The target is an SCP2 domain-containing protein, possibly a single domain of it, with the sequence: MEAIAEKIKARIAGSDFSRSVKFDCGADGVVVLDGTSVSTQNAAADCVISLSRDDLEAMVAGELSPTAAFMQGKLKVDGDMSVAMQLSQVL

The starting binder is a 117-residue nanobody (VHH) with the sequence: EVQLVESGGGLVQPGRSLTLSCAASGSITDLTLMGWYRQAPGKQRELVAAITGSRTDYADSVKGRFTISRDNAKNSIYLQMNSLRPEDTALYYCARVKNYKYGKLYWGQGTQVTVSS

Predicted structure:
Amino acid sequence: MEAIAEKIKARIAGSDFSRSVKFDCGADGVVVLDGTSVSTQNAAADCVISLSRDDLEAMVAGELSPTAAFMQGKLKVDGDMSVAMQLSQVL
Amino acid sequence: EVQLVESGGGLVQPGRSLTLSCAASGSITDLTLMGWYRQAPGKQRELVAAITGSRTDYADSVKGRFTISRDNAKNSIYLQMNSLRPEDTALYYCARVKNYKYGKLYWGQGTQVTVSS
Repeated sequence: MEAIAEKIKARIAGSDFSRSVKFDCGADGVVVLDGTSVSTQNAAADCVISLSRDDLEAMVAGELSPTAAFMQGKLKVDGDMSVAMQLSQVL
Repeated sequence: EVQLVESGGGLVQPGRSLTLSCAASGSITDLTLMGWYRQAPGKQRELVAAITGSRTDYADSVKGRFTISRDNAKNSIYLQMNSLRPEDTALYYCARVKNYKYGKLYWGQGTQVTVSS
């Protein structure tokens, strides 16, 4: 999870993202964004995106579109959907 | 319950164009994920194109040839299919998000596209 978190941090570092999102990979751990701060410690967030670790890696690598991932059943979104849409613009 | 009605399918020659339409019975917004899938005989259903707001995504096999668009006023999405090939022959389905939390979609009944000489 740390390597994934570092990649996410690099991608959002120059952005003005100001909300909170948790990527929940179940037993493999979490990545929590709070604005441009990124952590692997579990915390509450405005929006929780549930997916596999492998799919998160693919999304961060630019190999899997978030929209395509949802339509393919690879991720689920709980909470404020507008937050997920804002995040998709910076990743 | 949302209903999706596809139209615009047909038999066309290779290299020609076709536009598919999908009308939804409920309102659509910028937060509504919609898309087109296709299923050829003997194959699994595959995502062709998806749209949320102004963001679009395409399968590699159709990039540069197909364009998805949305008209919120008409509660509709469209698929412009150019330079059609025999391998594009399939039943094309419209899909719309039902529930983001549980990953559920509404599905249309499909419209047939056949590309043949």

Residues are numbered sequentially along each chain, not by an antibody scheme. The site combines a largely nonpolar helical surface, including target T67, A68, F70, M71, M81 and M85, with a strand carrying K76, V77 and D78. The binder's CDR1 and CDR2 loops and framework residues Y37 and L47 meet the helices, while CDR3 reaches target F70 and pairs with the strand. All structures and binding changes described here are computed, and none is measured in the laboratory.

Step 1 makes L31Y and D57Q in the starting binder, the initial running best. Binder L31 rests against target S82 and M85, and D57 hydrogen-bonds to target S65. With these substitutions, the complex is predicted to form less readily. The variant has no reliable modelled placement, so the cost of a bulkier ring cannot be separated from that of a lost charge.

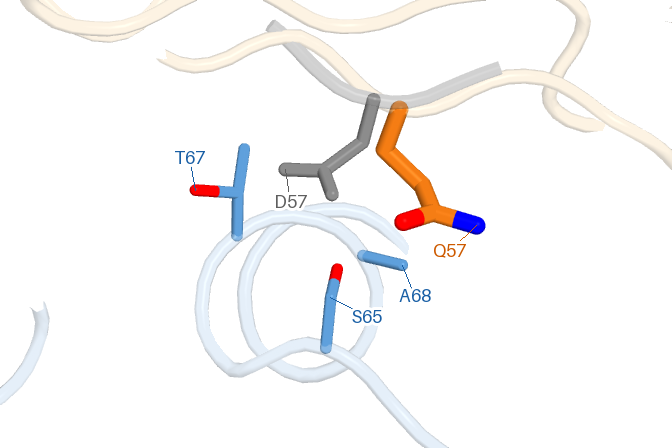
D57Q is shown with target S65, T67 and A68, with the old side chain gray, the new one orange and target residues blue. Each close-up shows one of several predicted models, with close polar atoms joined by dashes; some don't hold up in repeat predictions, and the text doesn't count them.

Step 2 combines A95M and K101I in CDR3. Binder A95 grazes target M71, while K101 forms a backbone hydrogen bond with target V77 and a salt bridge with D78. For this variant, predicted binding deteriorates. Its position on the target is uncertain. Isoleucine cannot form the salt bridge, which may matter, although methionine could also crowd position 95.

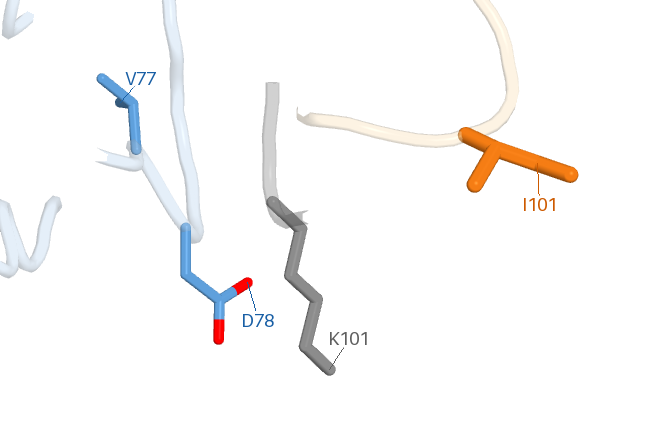
K101I is shown with target V77 and D78, with the variant laid onto the earlier design's pose.

Step 3 makes Y102S in CDR3, where the tyrosine only brushes target K76. Adding Y102S is expected to make binding tighter, and the variant becomes the running best. Serine touches K76 just as lightly, so the contacts do not explain the gain.

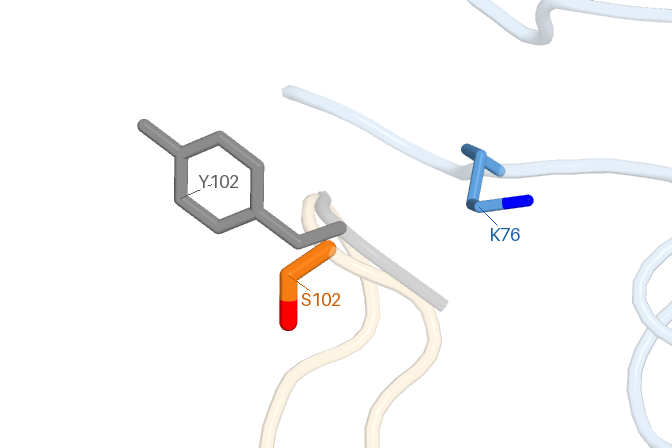
Y102S is shown beside target K76.

Step 4 pairs L33A in CDR1 with T56I in CDR2. Binder L33 lies against target T67, F70 and M71, whereas T56 has no stable target contact. The complex is predicted to form far more readily, and both substitutions are carried forward. A33 touches only F70, and I56 still has no steady partner. Elsewhere, binder L47 gains contact with target Q72 and binder L105 with F70, while binder D57 gains target A68 and loses its hydrogen bond to S65. A smaller residue at 33 may let the surfaces settle closer, but neither substitution is tested alone.

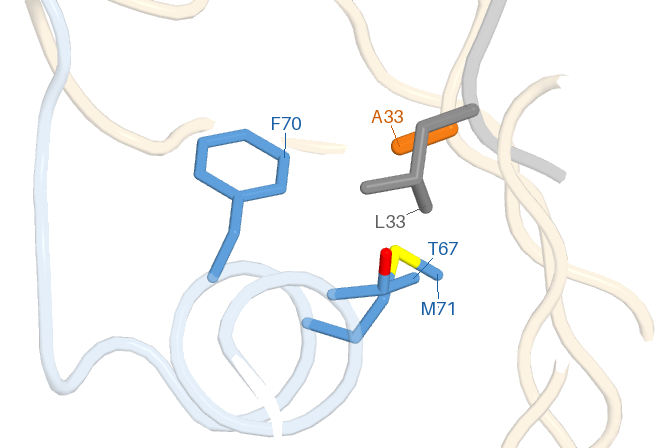
L33A is shown with target T67, F70 and M71.

Step 5 introduces T52L in CDR2, where the threonine now hydrogen-bonds to target T67 and contacts M85. Predicted binding improves, and T52L joins the running best. Leucine gives up the hydrogen bond but sits against both T67 and M85, suggesting that nonpolar contact is worth more here.

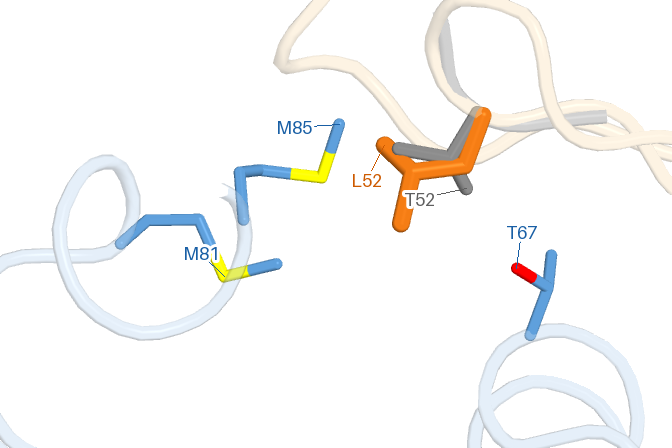
T52L is shown with target T67, M81 and M85.

Step 6 makes G53V at the next CDR2 position, where glycine grazes target M85. Adding G53V is expected to weaken binding, and it is not kept. Valine presses against M85, but binder L31 loses its contacts with target S82 and M85. The added side chain appears to displace an existing interaction.

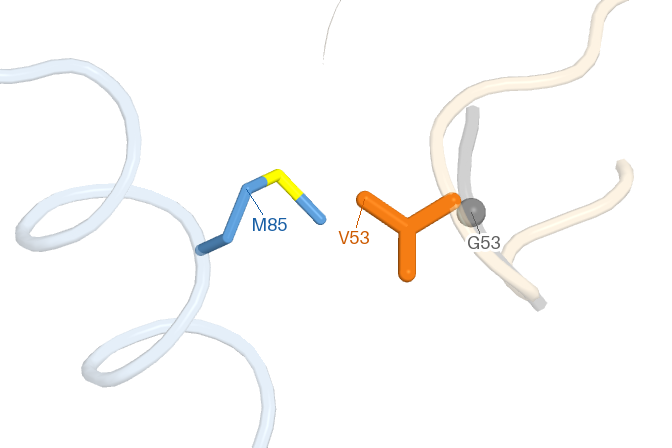
G53V is shown beside target M85.

Step 7 places A95F at the base of CDR3, where alanine lightly touches target M71. The complex is predicted to form far less readily, so A95 stays. No dependable bound arrangement emerges. There may be too little room for a large side chain, which would also fit the A95M variant.

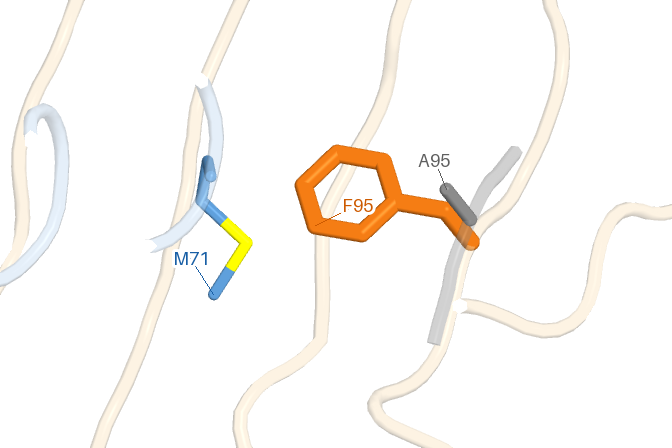
A95F is shown beside target M71.

Step 8 combines Y100T and G103A in CDR3. Binder Y100 nestles against target F70, V77 and M81 and shares a backbone hydrogen bond with V77, while G103 skims target F70 and K76. Predicted binding deteriorates sharply, and the pair is dropped. The variant cannot be placed with confidence, and either the lost ring or the added methyl group at 103 could contribute.

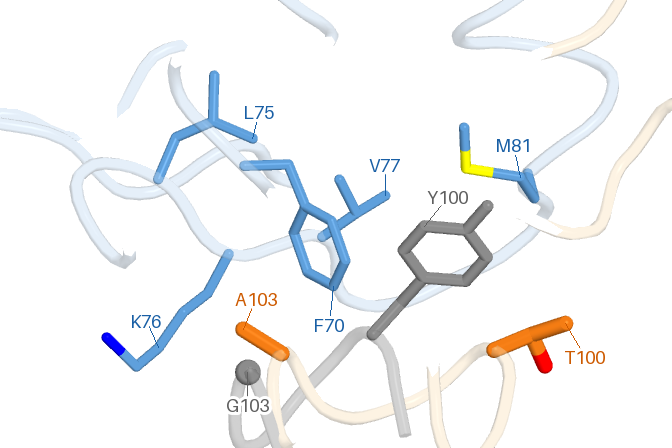
Y100T and G103A are shown with target F70, L75, K76, V77 and M81, with the variant laid onto the earlier design's pose.

Step 9 makes Y100I alone, changing the side chain that meets target F70, V77 and M81. This is expected to make binding much weaker, and tyrosine is retained. Isoleucine keeps those partners and the backbone hydrogen bond, but other contacts move. Binder L52 shifts from target T67 to F70 and M81, binder L31 leaves target S82, and binder Y37 loses its packing against target M71. The flat ring probably provides a fit that a shorter, branched side chain cannot.

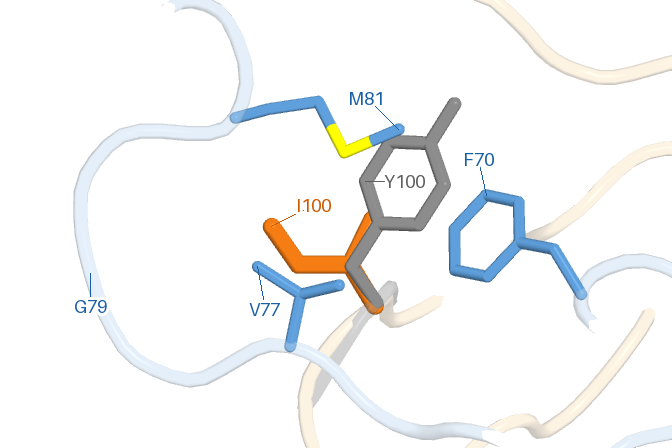
Y100I is shown with target F70, V77, G79 and M81.

Step 10 pairs R55L and D57Y in CDR2. Binder R55 hydrogen-bonds to both the backbone and side chain of target S88, and D57 rests on target S65 and A68. The complex is predicted to form less readily, and neither substitution is kept. L55 contacts target M85 and S88 without hydrogen bonds, while Y57 keeps the aspartate's partners. The lost bonds are a plausible cause, although D57Y may share the cost.

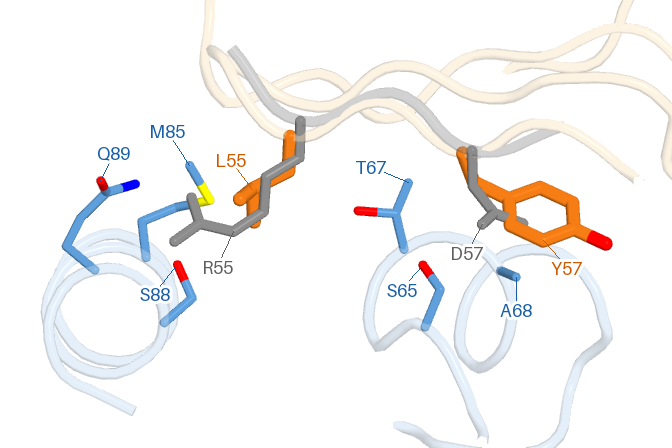
R55L and D57Y are shown with target S65, T67, A68, M85, S88 and Q89.

Step 11 makes Y100G, removing the side chain that lies against target F70, V77 and M81. Predicted binding deteriorates greatly, and the running best stands. The bound geometry is unresolved, but glycine presumably leaves this nonpolar patch uncovered and loosens the loop.

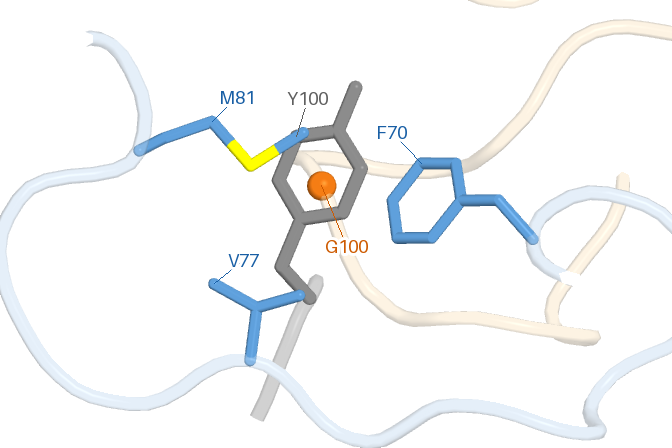
Y100G is shown with target F70, V77 and M81.

Step 12 introduces N99D in CDR3, where asparagine has marginal contact with target F70. Adding N99D is expected to leave binding about the same, and N99 stays. Aspartate is equally peripheral, which may explain why its charge is tolerated.

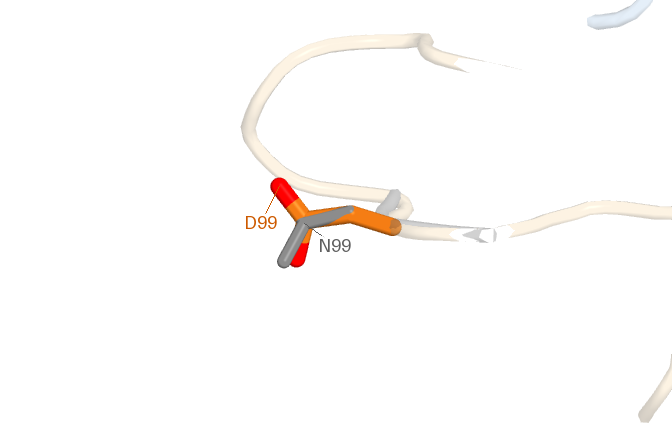
N99D is shown with no target residue close enough to be drawn.

Step 13 makes R55W, replacing the arginine that hydrogen-bonds to target S88. The complex is predicted to form less readily, so arginine remains. Tryptophan still lies against S88 but makes neither hydrogen bond. This single substitution supports the inference that polar bonding matters more than bulk at 55.

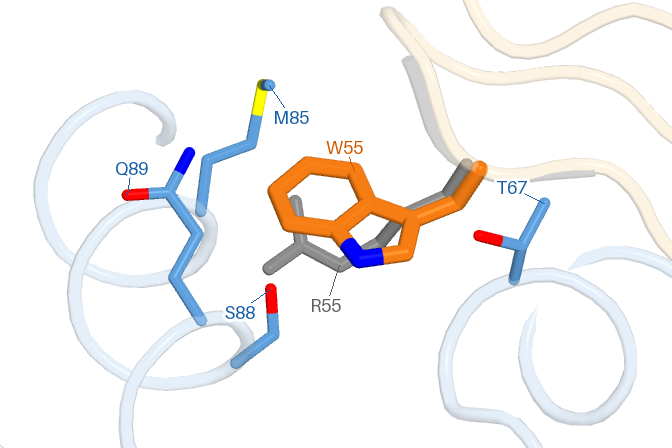
R55W is shown with target T67, M85, S88 and Q89.

Step 14 combines A33M and R55S. Binder A33 contacts target F70, and R55 bonds to target S88. Predicted binding deteriorates, and the pair is set aside. Methionine reaches target T67, F70 and M71, as the original leucine did, while serine loses S88 and only grazes T67. Renewed bulk at 33, the missing hydrogen bonds, or both could be responsible.

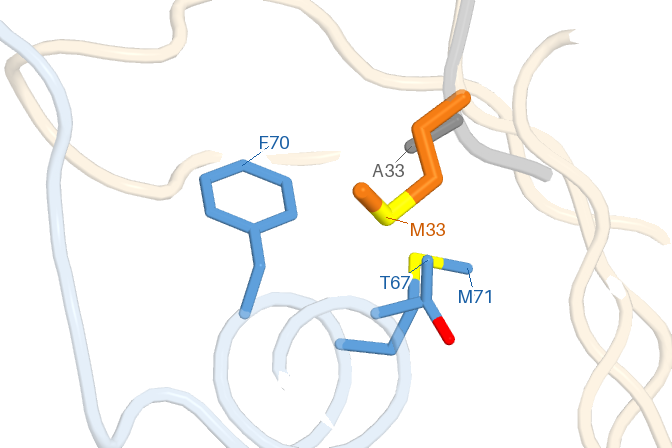
A33M is shown with target T67, F70 and M71.

Step 15 pairs L52I with Y100L. Binder L52 sits against target T67 and M85, and Y100 against target F70, V77 and M81. Together the substitutions are expected to make binding much weaker, and they are not kept. I52 adds contacts with F70 and M81, and L100 retains the tyrosine's partners and backbone bond. Binder A50 gains target M71, while binder L105 loses F70. The other variants at 100 point to the missing ring, though an effect of L52I cannot be excluded.

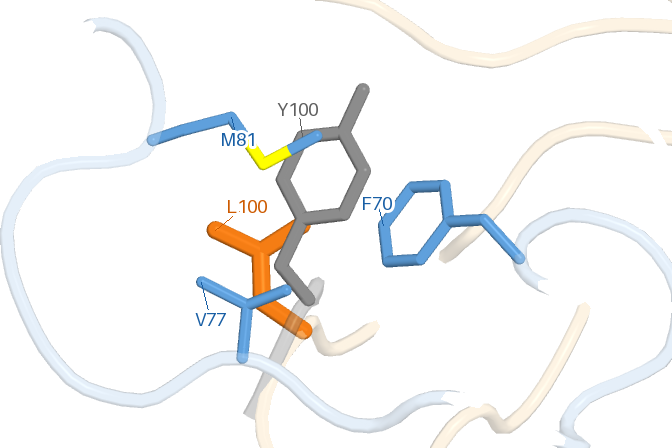
Y100L is shown with target F70, V77 and M81.

Step 16 combines V97Y and S102K in CDR3. Binder V97 rests on target F70, and S102 brushes target K76. The complex is predicted to form far less readily, leaving the running best unchanged. The new contacts cannot be assigned reliably. Tyrosine may be too large beside F70, or lysine may be repelled by K76.

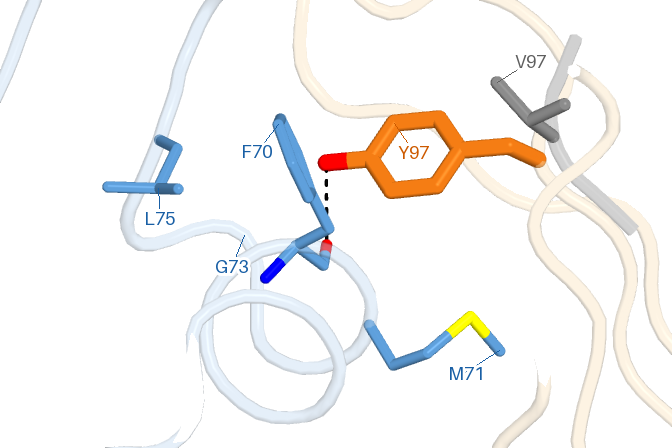
V97Y is shown with target F70, M71, G73 and L75.

Step 17 makes G103M, where the CDR3 glycine skims target F70 and K76. Predicted binding deteriorates markedly, and glycine is retained. Methionine contacts target F70, G73, L75 and K76, so the wider contact does not account for the result. The loop may need the close approach or backbone shape that glycine allows.

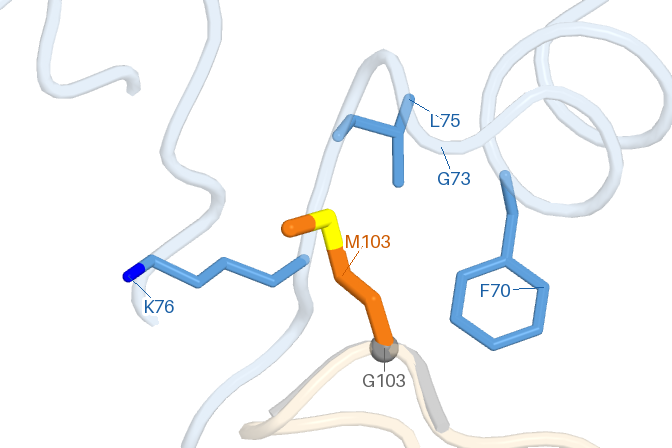
G103M is shown with target F70, G73, L75 and K76.

Step 18 introduces S102T, where serine lightly touches target K76. Adding S102T is expected to make little difference to binding, and serine stays. Threonine touches K76 just as faintly, consistent with a conservative change at the rim of the interface.

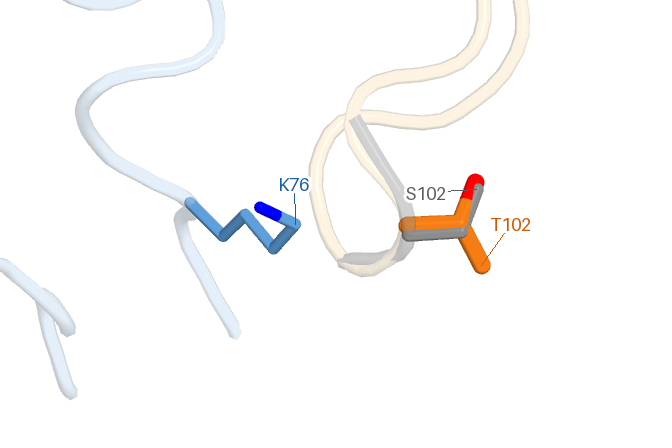
S102T is shown beside target K76.

Step 19 makes G53I at the CDR2 glycine that grazes target M85. The complex is predicted to form far less readily, and the substitution is dropped. Isoleucine lies against M85, as valine did. The greater penalty for the larger residue suggests limited space, although the loop may also disfavor branched side chains.

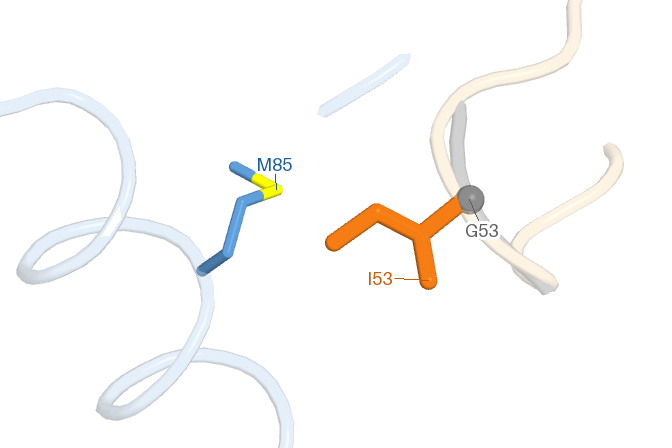
G53I is shown beside target M85.

The best design overall carries L33A, T52L, T56I and Y102S. It has a confidently modelled interface and is predicted to bind far better than the start. Its sequence is: EVQLVESGGGLVQPGRSLTLSCAASGSITDLTAMGWYRQAPGKQRELVAAILGSRIDYADSVKGRFTISRDNAKNSIYLQMNSLRPEDTALYYCARVKNYKSGKLYWGQGTQVTVSS

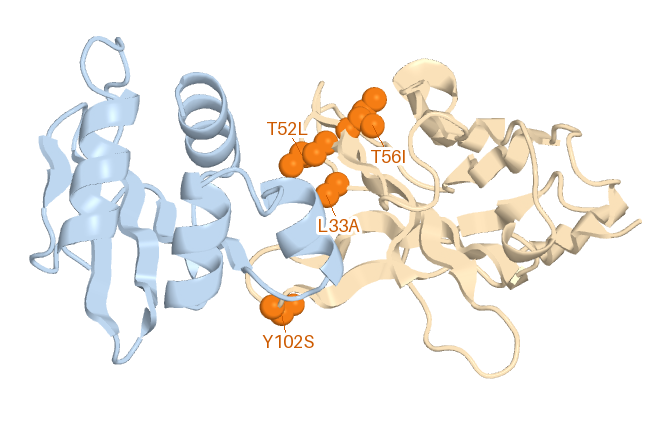
The whole final complex is shown with the target pale blue, the binder pale orange and the side chains that differ from the start as orange spheres.

The predictions favor a binder that covers the target's nonpolar patch at F70, M71, M81 and M85 without crowding it. Binder Y100 is central, lying against target F70, V77 and M81, and none of the nonaromatic replacements tried matches it. Binder L31 and L52 supply aliphatic contact with target M85, binder A33, V97 and L105 surround target F70, and framework Y37 and L47 cover target M71. Polar contacts flank this patch. The backbones of binder Y100 and K101 pair with target V77, the K101 side chain forms a salt bridge with target D78, and binder R55 hydrogen-bonds to target S88.

Small side chains are favored at several binder positions: glycine at 53 and 103, alanine at 95, serine or threonine at 102 and, on the evidence of paired substitutions only, alanine at 33. The changes to avoid are losing the ring at 100, removing the hydrogen bonds at 55 and adding bulk at 53, 95 or 103, even where a larger residue touches more of the target.